User: The target is a bacterial toxin.

Target sequence: MYKLSNLAAKDFEGIFEYTLVNFGIRKADEYTKNLHDVLEVISPNPLIGIECTEIAVGVRRHNHSKHAIFYRYRTDDIFVIRILHQQMEPLKHFYFE

Starting nanobody: EVQLVESGGGLVQPGGSLTLSCAASGFIYEISSWAWYRQAPGKKRELVAGVLNSGRTYYMDSVKGRFTISRDNAKNSVYLQMNSLRAEDTAVYYCAALVFLSDDEAGIYWGQGTLVTVSS

The two are predicted to dock like this:
């Protein structure tokens, strides 16, 4: 099970909308379903991501297709902090929209 | 503890109409966006229609002009007006929502589904 920050939720919706506009509804559904599936894989295996201490202690990164998922693991879940396009500079975007 | 509950499904003749409703309950700070999905027997789930935080709506090609999605933020509800129904619209319909639970946490929630059968 995973939980989203409000910014990560906006990231997820933005990815869906971008894919919808540029590639159509079927591709948007596929991409966001696959993103969900990856998050459900990370949940029981939180150490699969690479530590990103340059951002903050306890933050990990897992790359999926064109996006990087930034998360912390917590006692009973993972907390997804951001989902950023891999071409974005993480330190410029991690705390802002 | 957030729950989405669909209603309004049933048996309808081809060419008929139905309105599906979905209401969210529980501790909800705000709902960002809604979507309707459907799954026919033996088929993969497919996205039918949605309404984003911006108010933008979208539809799969086969339902454009026949289906209309709308939301009522005061009731934490979404609706799917389905007109000119066809046999291929027969499916279990699910609502989904992106829900803000607080000022810093959100989640994606699914309803349990409501059956729509289009048959003579």
């Amino acid at each position: 099970m995973y939980k989203l920050s409000n910014l990560a939720a906006k990231d997820f919706e933005g990815i869906f909308e971008y894919t919808l506009v540029n590639f159509g509804i079927r591709k948007a559904d596929e991409y966001t379903k696959n993103l969900h599936d990856v998050l459900e894989v990370i949940s029981p295996n939180p150490l699969i991501g690479i530590e990103c201490t340059e951002i903050a202690v306890g933050v990990r990164r897992h790359n999926h297709s064109k996006h990087a998922i930034f998360y912390r693991y917590r006692t009973d879940d993972i907390f997804v902090i951001r989902i950023l396009h891999q071409q974005m500079e993480p330190l410029k975007h991690f705390y802002f929209e | 503890e957030v729950q989405l509950v669909e209603s309004g499904g049933g048996l309808v003749q081809p060419g008929g109409s139905l309105t599906l409703s979905c209401a969210a309950s529980g501790f909800i700070y705000e709902i960002s966006s809604w979507a309707w999905y459907r799954q026919a027997p033996g088929k993969k789930r497919e996205l039918v229609a949605g309404v984003l935080n911006s108010g933008r709506t979208y539809y799969m090609d086969s339902v454009k002009g026949r289906f209309t999605i709308s939301r009522d933020n005061a009731k934490n509800s979404v609706y799917l007006q389905m007109n000119s129904l066809r046999a291929e619209d027969t499916a279990v319909y699910y609502c989904a929502a992106l829900v803000f639970l607080s000022d810093d946490e959100a989640g994606i929630y699914w309803g349990q589904g409501t059956l729509v059968t289009v048959s003579s």

Advisor: The structures and outcomes here are predictions, not measurements, and real binding may differ.

User: The first step is p.Tyr58Val, numbering sequentially along each chain. In the nanobody's CDR2, Tyr58 rests against the target's Phe16, Leu20 and Ile25. What happens?

Advisor: The predicted effect is strongly negative, and the starting sequence stays the best design so far. The variant has no reliable placement on the toxin. Those three helical target residues form a hydrophobic patch, and valine probably cannot cover it as an aromatic ring does.

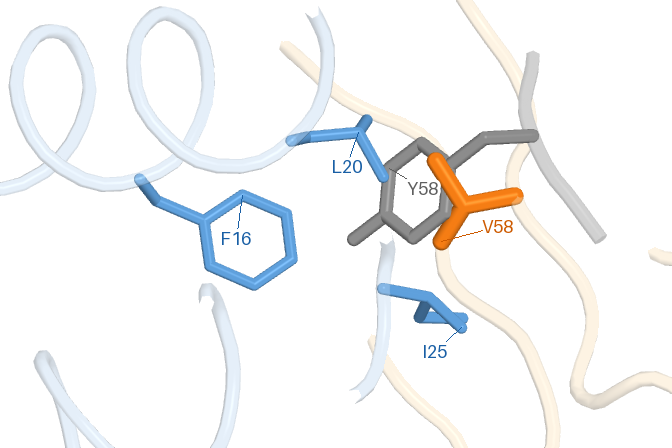
The p.Tyr58Val substitution beside Phe16, Leu20 and Ile25, with the old side chain gray, the new one orange and target residues blue. Here and below, any dashes link polar atoms that lie close in one sampled model; a bond that most other predictions lack is treated as absent in the text.

User: Arg56, also in CDR2, forms a salt bridge with the target's Glu17. How does p.Arg56Lys fare?

Advisor: It ranks far worse, and the binding arrangement becomes uncertain. Lysine keeps the positive charge, so charge alone seems insufficient. Arginine's longer reach and flat guanidinium group, which can engage both oxygens of a carboxylate, may be what matters.

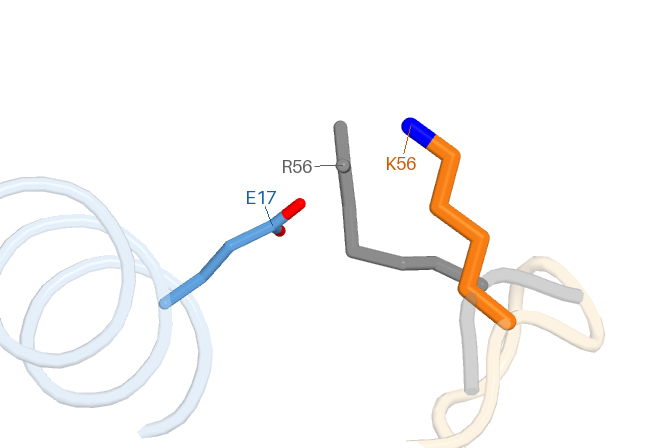
Close-up of p.Arg56Lys with the target's Glu17.

User: What about p.Tyr58Asp, replacing the ring that touches the target's Phe16, Leu20 and Ile25?

Advisor: Computed binding goes down sharply, with no dependable model of the complex. Aspartate is short and charged, and shedding its water to sit against nonpolar side chains is likely to be costly.

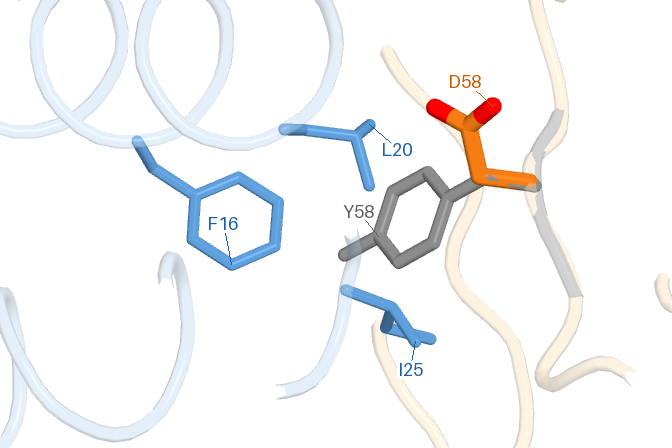
The p.Tyr58Asp variant laid onto the earlier design's pose, near target residues Phe16, Leu20 and Ile25.

User: And p.Tyr58Arg, where tyrosine meets that same hydrophobic patch?

Advisor: This is predicted to be strongly deleterious, and again the nanobody cannot be placed with confidence. Arginine has length and a partly aliphatic stem, but a flexible chain with a charged tip is presumably a poor substitute for a ring.

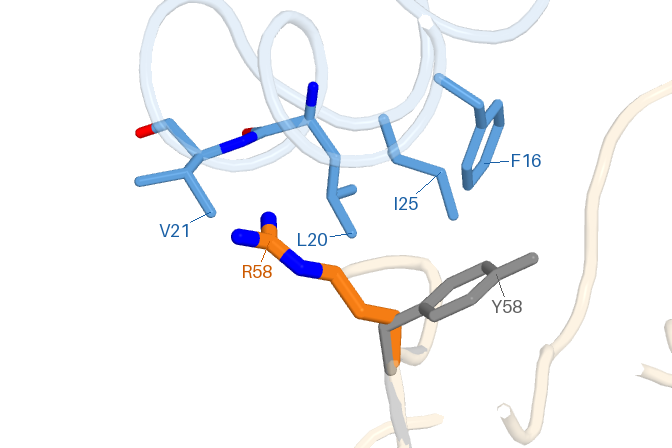
The p.Tyr58Arg variant superimposed on the earlier pose, with the target's Phe16, Leu20, Val21 and Ile25.

User: With p.Tyr58Ala, the ring on that patch becomes a methyl group. What is the result?

Advisor: It ranks worse, though the drop is smaller than with valine, aspartate or arginine. No trustworthy arrangement emerges. Lost hydrophobic coverage is a plausible cause, but the contacts do not explain why alanine costs less.

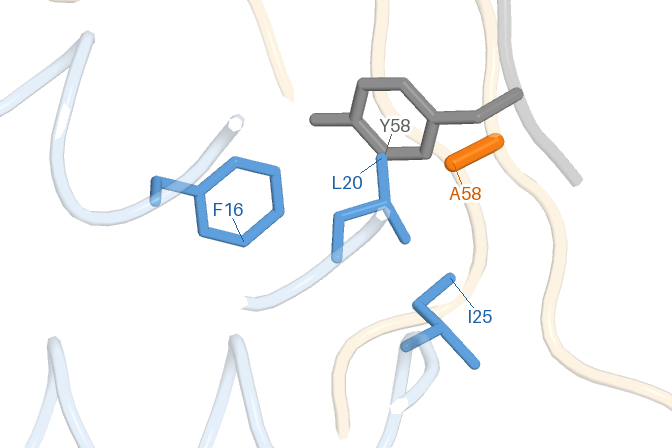
The p.Tyr58Ala site facing the target's Phe16, Leu20 and Ile25.

User: Next, p.Tyr58Phe removes the hydroxyl from the side chain lying on the target's Phe16, Leu20 and Ile25. Does that matter?

Advisor: It is predicted to be neutral, so tyrosine stays. Phenylalanine touches all three residues, suggesting that the ring does the work and the hydroxyl is dispensable. Elsewhere, the nanobody's Asn53 gains a backbone hydrogen bond to the target's Glu13, while its Arg45 loses a salt bridge to the target's Asp29.

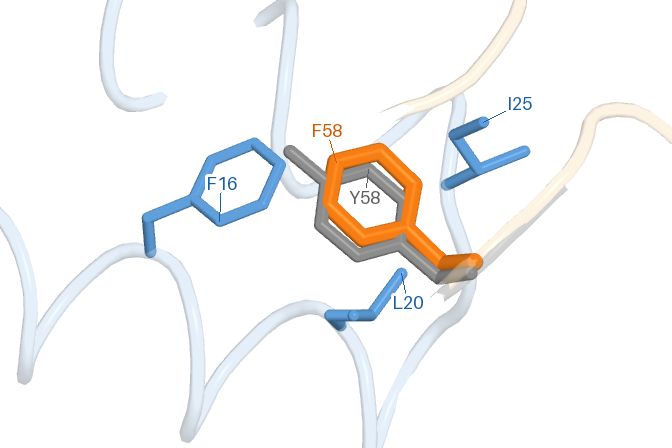
Close-up of p.Tyr58Phe with target residues Phe16, Leu20 and Ile25.

User: How does p.Tyr58Ile do in place of tyrosine on this patch?

Advisor: Predicted affinity is much lower, and the complex is too uncertain to read contacts from. Hydrophobicity alone appears inadequate, perhaps because a beta-branched side chain lacks the ring's reach and flat face.

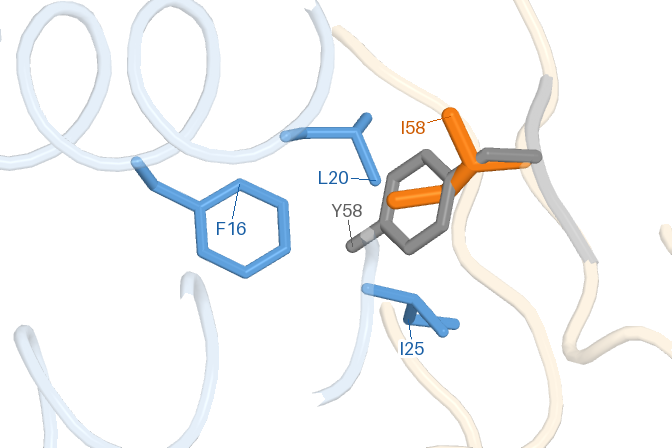
The p.Tyr58Ile variant overlaid on the earlier pose, beside the target's Phe16, Leu20 and Ile25.

User: Leu52 in CDR2 lies against the target's Glu13 and Glu17. What does p.Leu52Gly do?

Advisor: The variant ranks far worse and has no convincing docked position. Those glutamates sit about one helical turn apart, and leucine can cover their nonpolar stems. Glycine probably leaves a gap and may also loosen the loop.

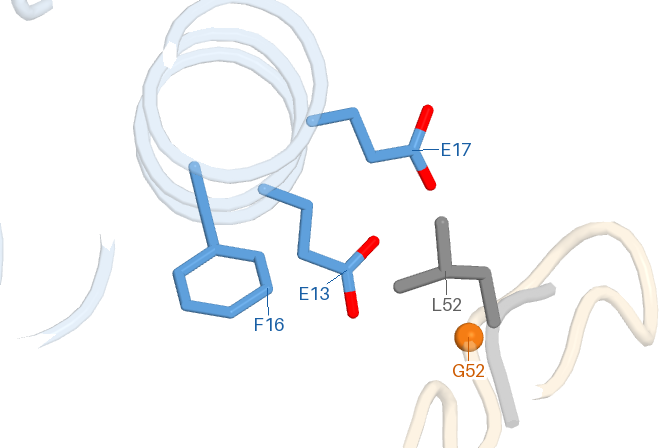
The p.Leu52Gly substitution near the target's Glu13, Phe16 and Glu17.

User: In CDR3, Asp103 makes a backbone hydrogen bond to the target's Asn6. What follows from p.Asp103Gln?

Advisor: Computed binding is essentially unchanged, and the substitution is not kept. Gln103 makes the same bond, and neighboring Asp104 adds a backbone-to-backbone bond with the target's Asn6. A main-chain contact can survive a change of side chain, which may account for this result.

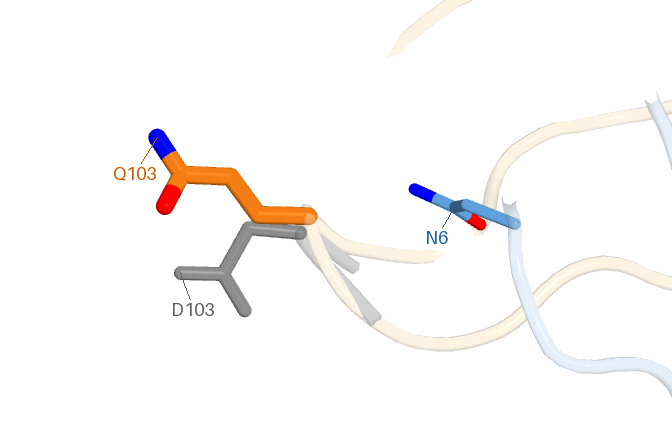
Close-up of p.Asp103Gln with the target's Asn6.

User: Asn53 in CDR2 only grazes the target's Glu13. How does p.Asn53Gly turn out?

Advisor: The predicted effect is strongly positive, making this the best design so far and the basis for what follows. Gly53 forms a backbone hydrogen bond to Glu13. The nanobody's Arg56 now also nestles against the target's Glu17, although its Arg45 loses the salt bridge to Asp29. Glycine allows backbone angles that other residues disfavor, so it may let the loop settle against the helix.

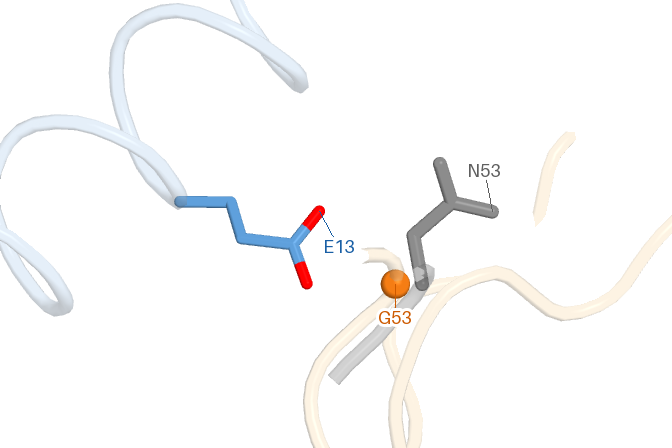
The p.Asn53Gly site beside the target's Glu13.

User: In this design, Tyr58 still contacts the target's Phe16, Leu20 and Ile25. What about p.Tyr58Trp?

Advisor: It ranks far worse than the best design so far, with no reliable bound arrangement. Tryptophan is aromatic, but its double ring is probably too bulky or awkwardly shaped for a site that accepts tyrosine and phenylalanine.

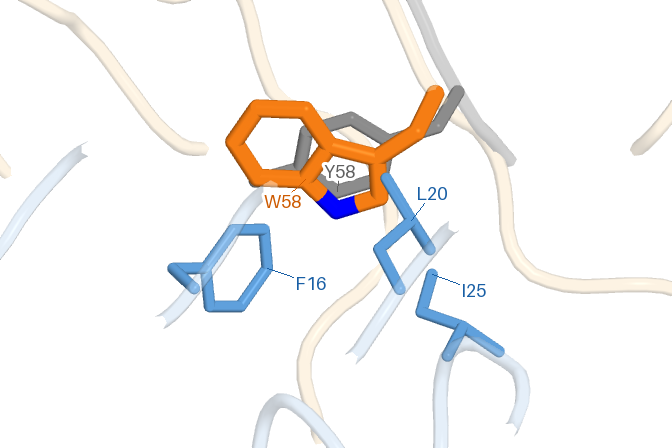
The p.Tyr58Trp substitution facing target residues Phe16, Leu20 and Ile25.

User: Leu52 now touches the target's Phe16 as well as Glu13 and Glu17. What is the effect of p.Leu52Val?

Advisor: Computed binding goes down steeply, and the nanobody's placement becomes doubtful. Valine is shorter and branches closer to the backbone. Together with the glycine result, this suggests that the position needs leucine's reach.

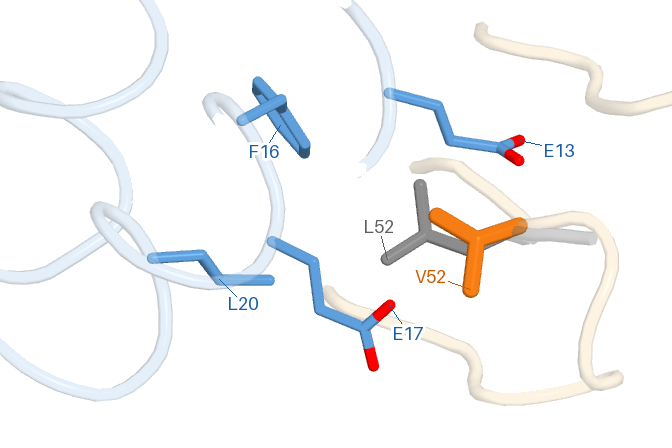
Close-up of p.Leu52Val with the target's Glu13, Phe16, Glu17 and Leu20.

User: This step repeats p.Tyr58Val, replacing the ring on the hydrophobic patch with Gly53 now present. How does it rank?

Advisor: It ranks far worse. This time the contacts can be read: Val58 reaches the target's Leu20 and Ile25 but misses Phe16, supporting the idea that a ring is needed to span the patch. CDR3 contacts shift too, as Leu101 and Ile108 pick up the target's Lys3 and Leu4, respectively, and Phe100 leaves its Lys10.

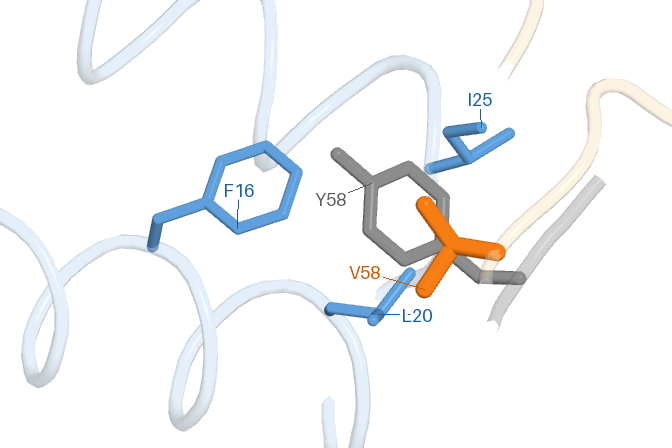
The p.Tyr58Val substitution beside the target's Phe16, Leu20 and Ile25.

User: Ile108 in CDR3 leans on the target's Phe12. What happens with p.Ile108Arg?

Advisor: Predicted affinity is much lower. Arg108 finds no consistent partner, and the nanobody's framework Tyr37 loses its hydrogen bond to the target's Asp29. A compact nonpolar side chain likely suits the phenyl ring better than a long, charged one.

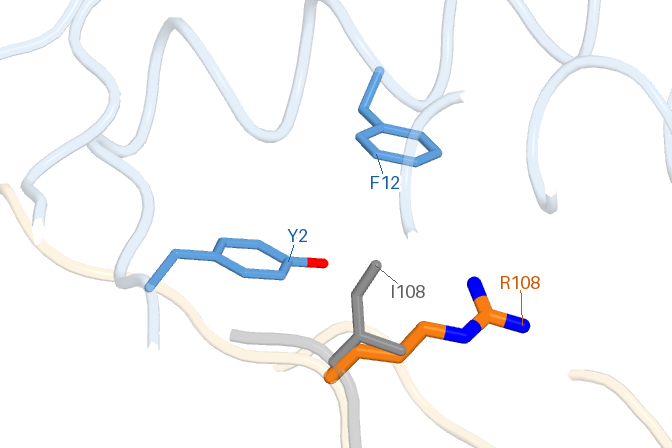
The p.Ile108Arg site with target residues Tyr2 and Phe12.

User: Leu98, also in CDR3, sits against the target's Ala9 and Glu13. How does p.Leu98Tyr fare?

Advisor: It is predicted to be strongly deleterious. Tyr98 keeps Glu13 but trades Ala9 for Phe12. The nanobody's Ile108 switches from the target's Phe12 to Leu4, and its Ser54 loses a hydrogen bond to Glu17. The larger ring seems to displace a neighbor from an already useful contact.

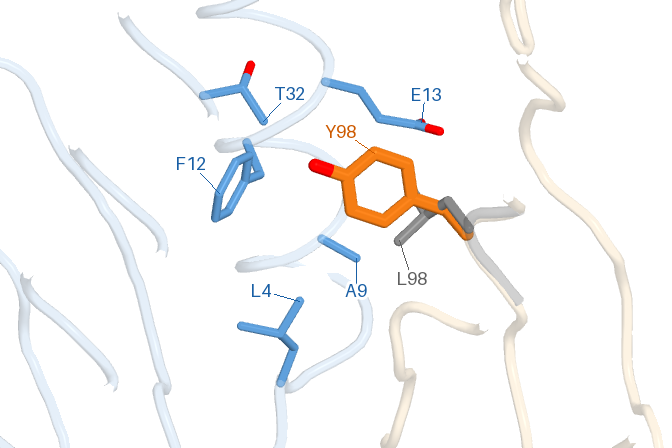
Close-up of p.Leu98Tyr among the target's Leu4, Ala9, Phe12, Glu13 and Thr32.

User: What about p.Asp103Thr, at the residue whose backbone bonds to the target's Asn6?

Advisor: The predicted effect is negative. Thr103 keeps that bond and the nanobody's Asp104 gains a main-chain bond to Asn6, just as with the neutral glutamine. The contacts therefore do not explain the difference.

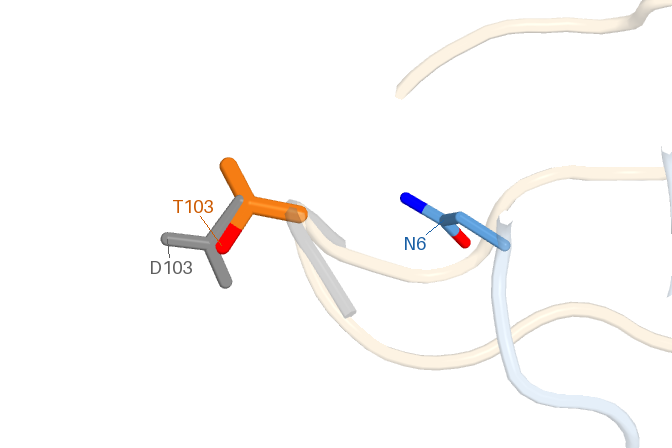
The p.Asp103Thr substitution next to the target's Asn6.

User: Ser33 in CDR1 hydrogen-bonds to the target's Glu13. What does p.Ser33Asn do?

Advisor: Computed binding goes down markedly, leaving no credible model of the complex. Asparagine can also donate hydrogen bonds, but its larger amide may not fit where several nanobody residues converge on one glutamate.

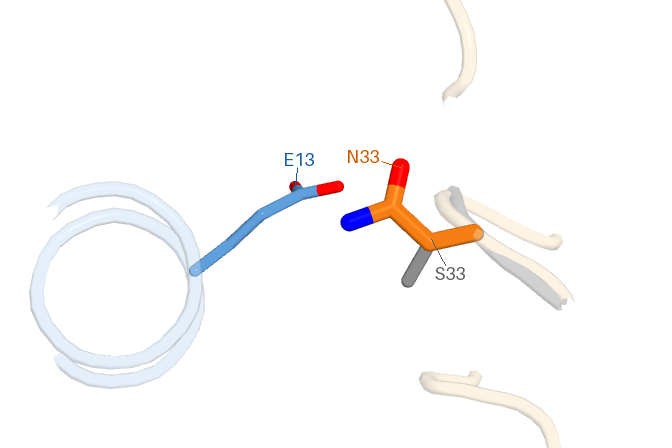
The p.Ser33Asn variant laid onto the earlier pose, with the target's Glu13.

User: Phe100 in CDR3 contacts the target's Asn6 and Lys10. What is the outcome of p.Phe100Tyr?

Advisor: Predicted affinity is higher, and this becomes the best design so far. Tyr100 stays against Asn6 but no longer touches Lys10, while the nanobody's Leu101 and Glu105 gain contacts with the target's Lys3 and Phe79, respectively. No hydrogen bond from the new hydroxyl to the target appears, so the benefit may come from a subtle reseating of CDR3.

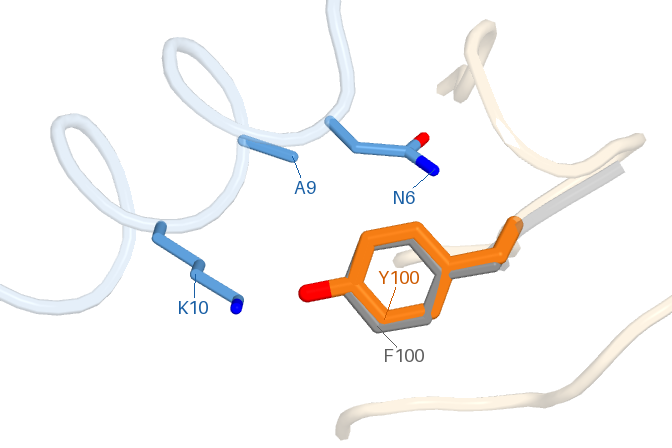
Close-up of p.Phe100Tyr with the target's Asn6, Ala9 and Lys10.

User: Which design is best overall?

Advisor: The one carrying p.Asn53Gly + p.Phe100Tyr, which ranks far better than the start and has a confidently predicted interface.

Final sequence: EVQLVESGGGLVQPGGSLTLSCAASGFIYEISSWAWYRQAPGKKRELVAGVLGSGRTYYMDSVKGRFTISRDNAKNSVYLQMNSLRAEDTAVYYCAALVYLSDDEAGIYWGQGTLVTVSS

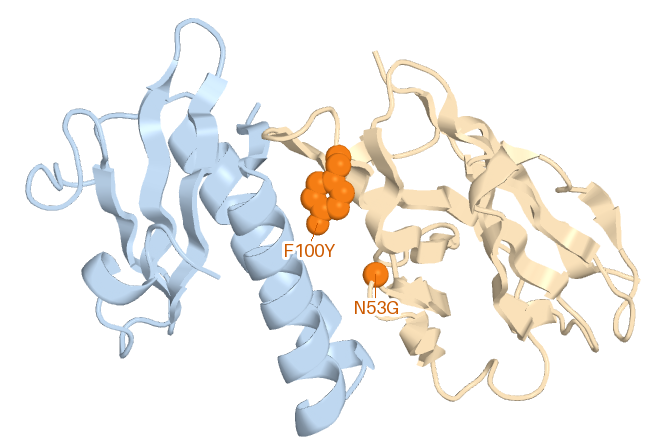
The whole final complex, with the target pale blue, the nanobody pale orange and the changes p.Asn53Gly + p.Phe100Tyr as orange spheres.

User: What does this target want from a binder?

Advisor: The predictions favor a single six-membered aromatic ring, tyrosine or phenylalanine, at nanobody position 58 to span the target's Phe16, Leu20 and Ile25, with framework Leu47 sharing that patch. Around the target's Glu13 and Glu17, they favor leucine at 52 for packing, glycine at 53 for a backbone hydrogen bond and arginine at 56 for the salt bridge. The nanobody's Ser32 and Ser54 add hydrogen bonds there. Serine is also preferred to asparagine at 33, although its bond is absent from the final model.

In CDR3, the predictions favor Leu98 against the target's Ala9 and Glu13, Ile108 against its Phe12, and tyrosine over phenylalanine at 100. The loop also makes backbone hydrogen bonds to the target's Leu4 and Asn6, and its Glu105 forms a salt bridge with the target's Arg74, though no step isolates their value. Position 103 accepts aspartate or glutamine better than threonine.

The changes to avoid, by these predictions, are aliphatic or charged residues at 58, shorter side chains at 52, lysine at 56, arginine at 108, and extra bulk such as tryptophan at 58 or tyrosine at 98.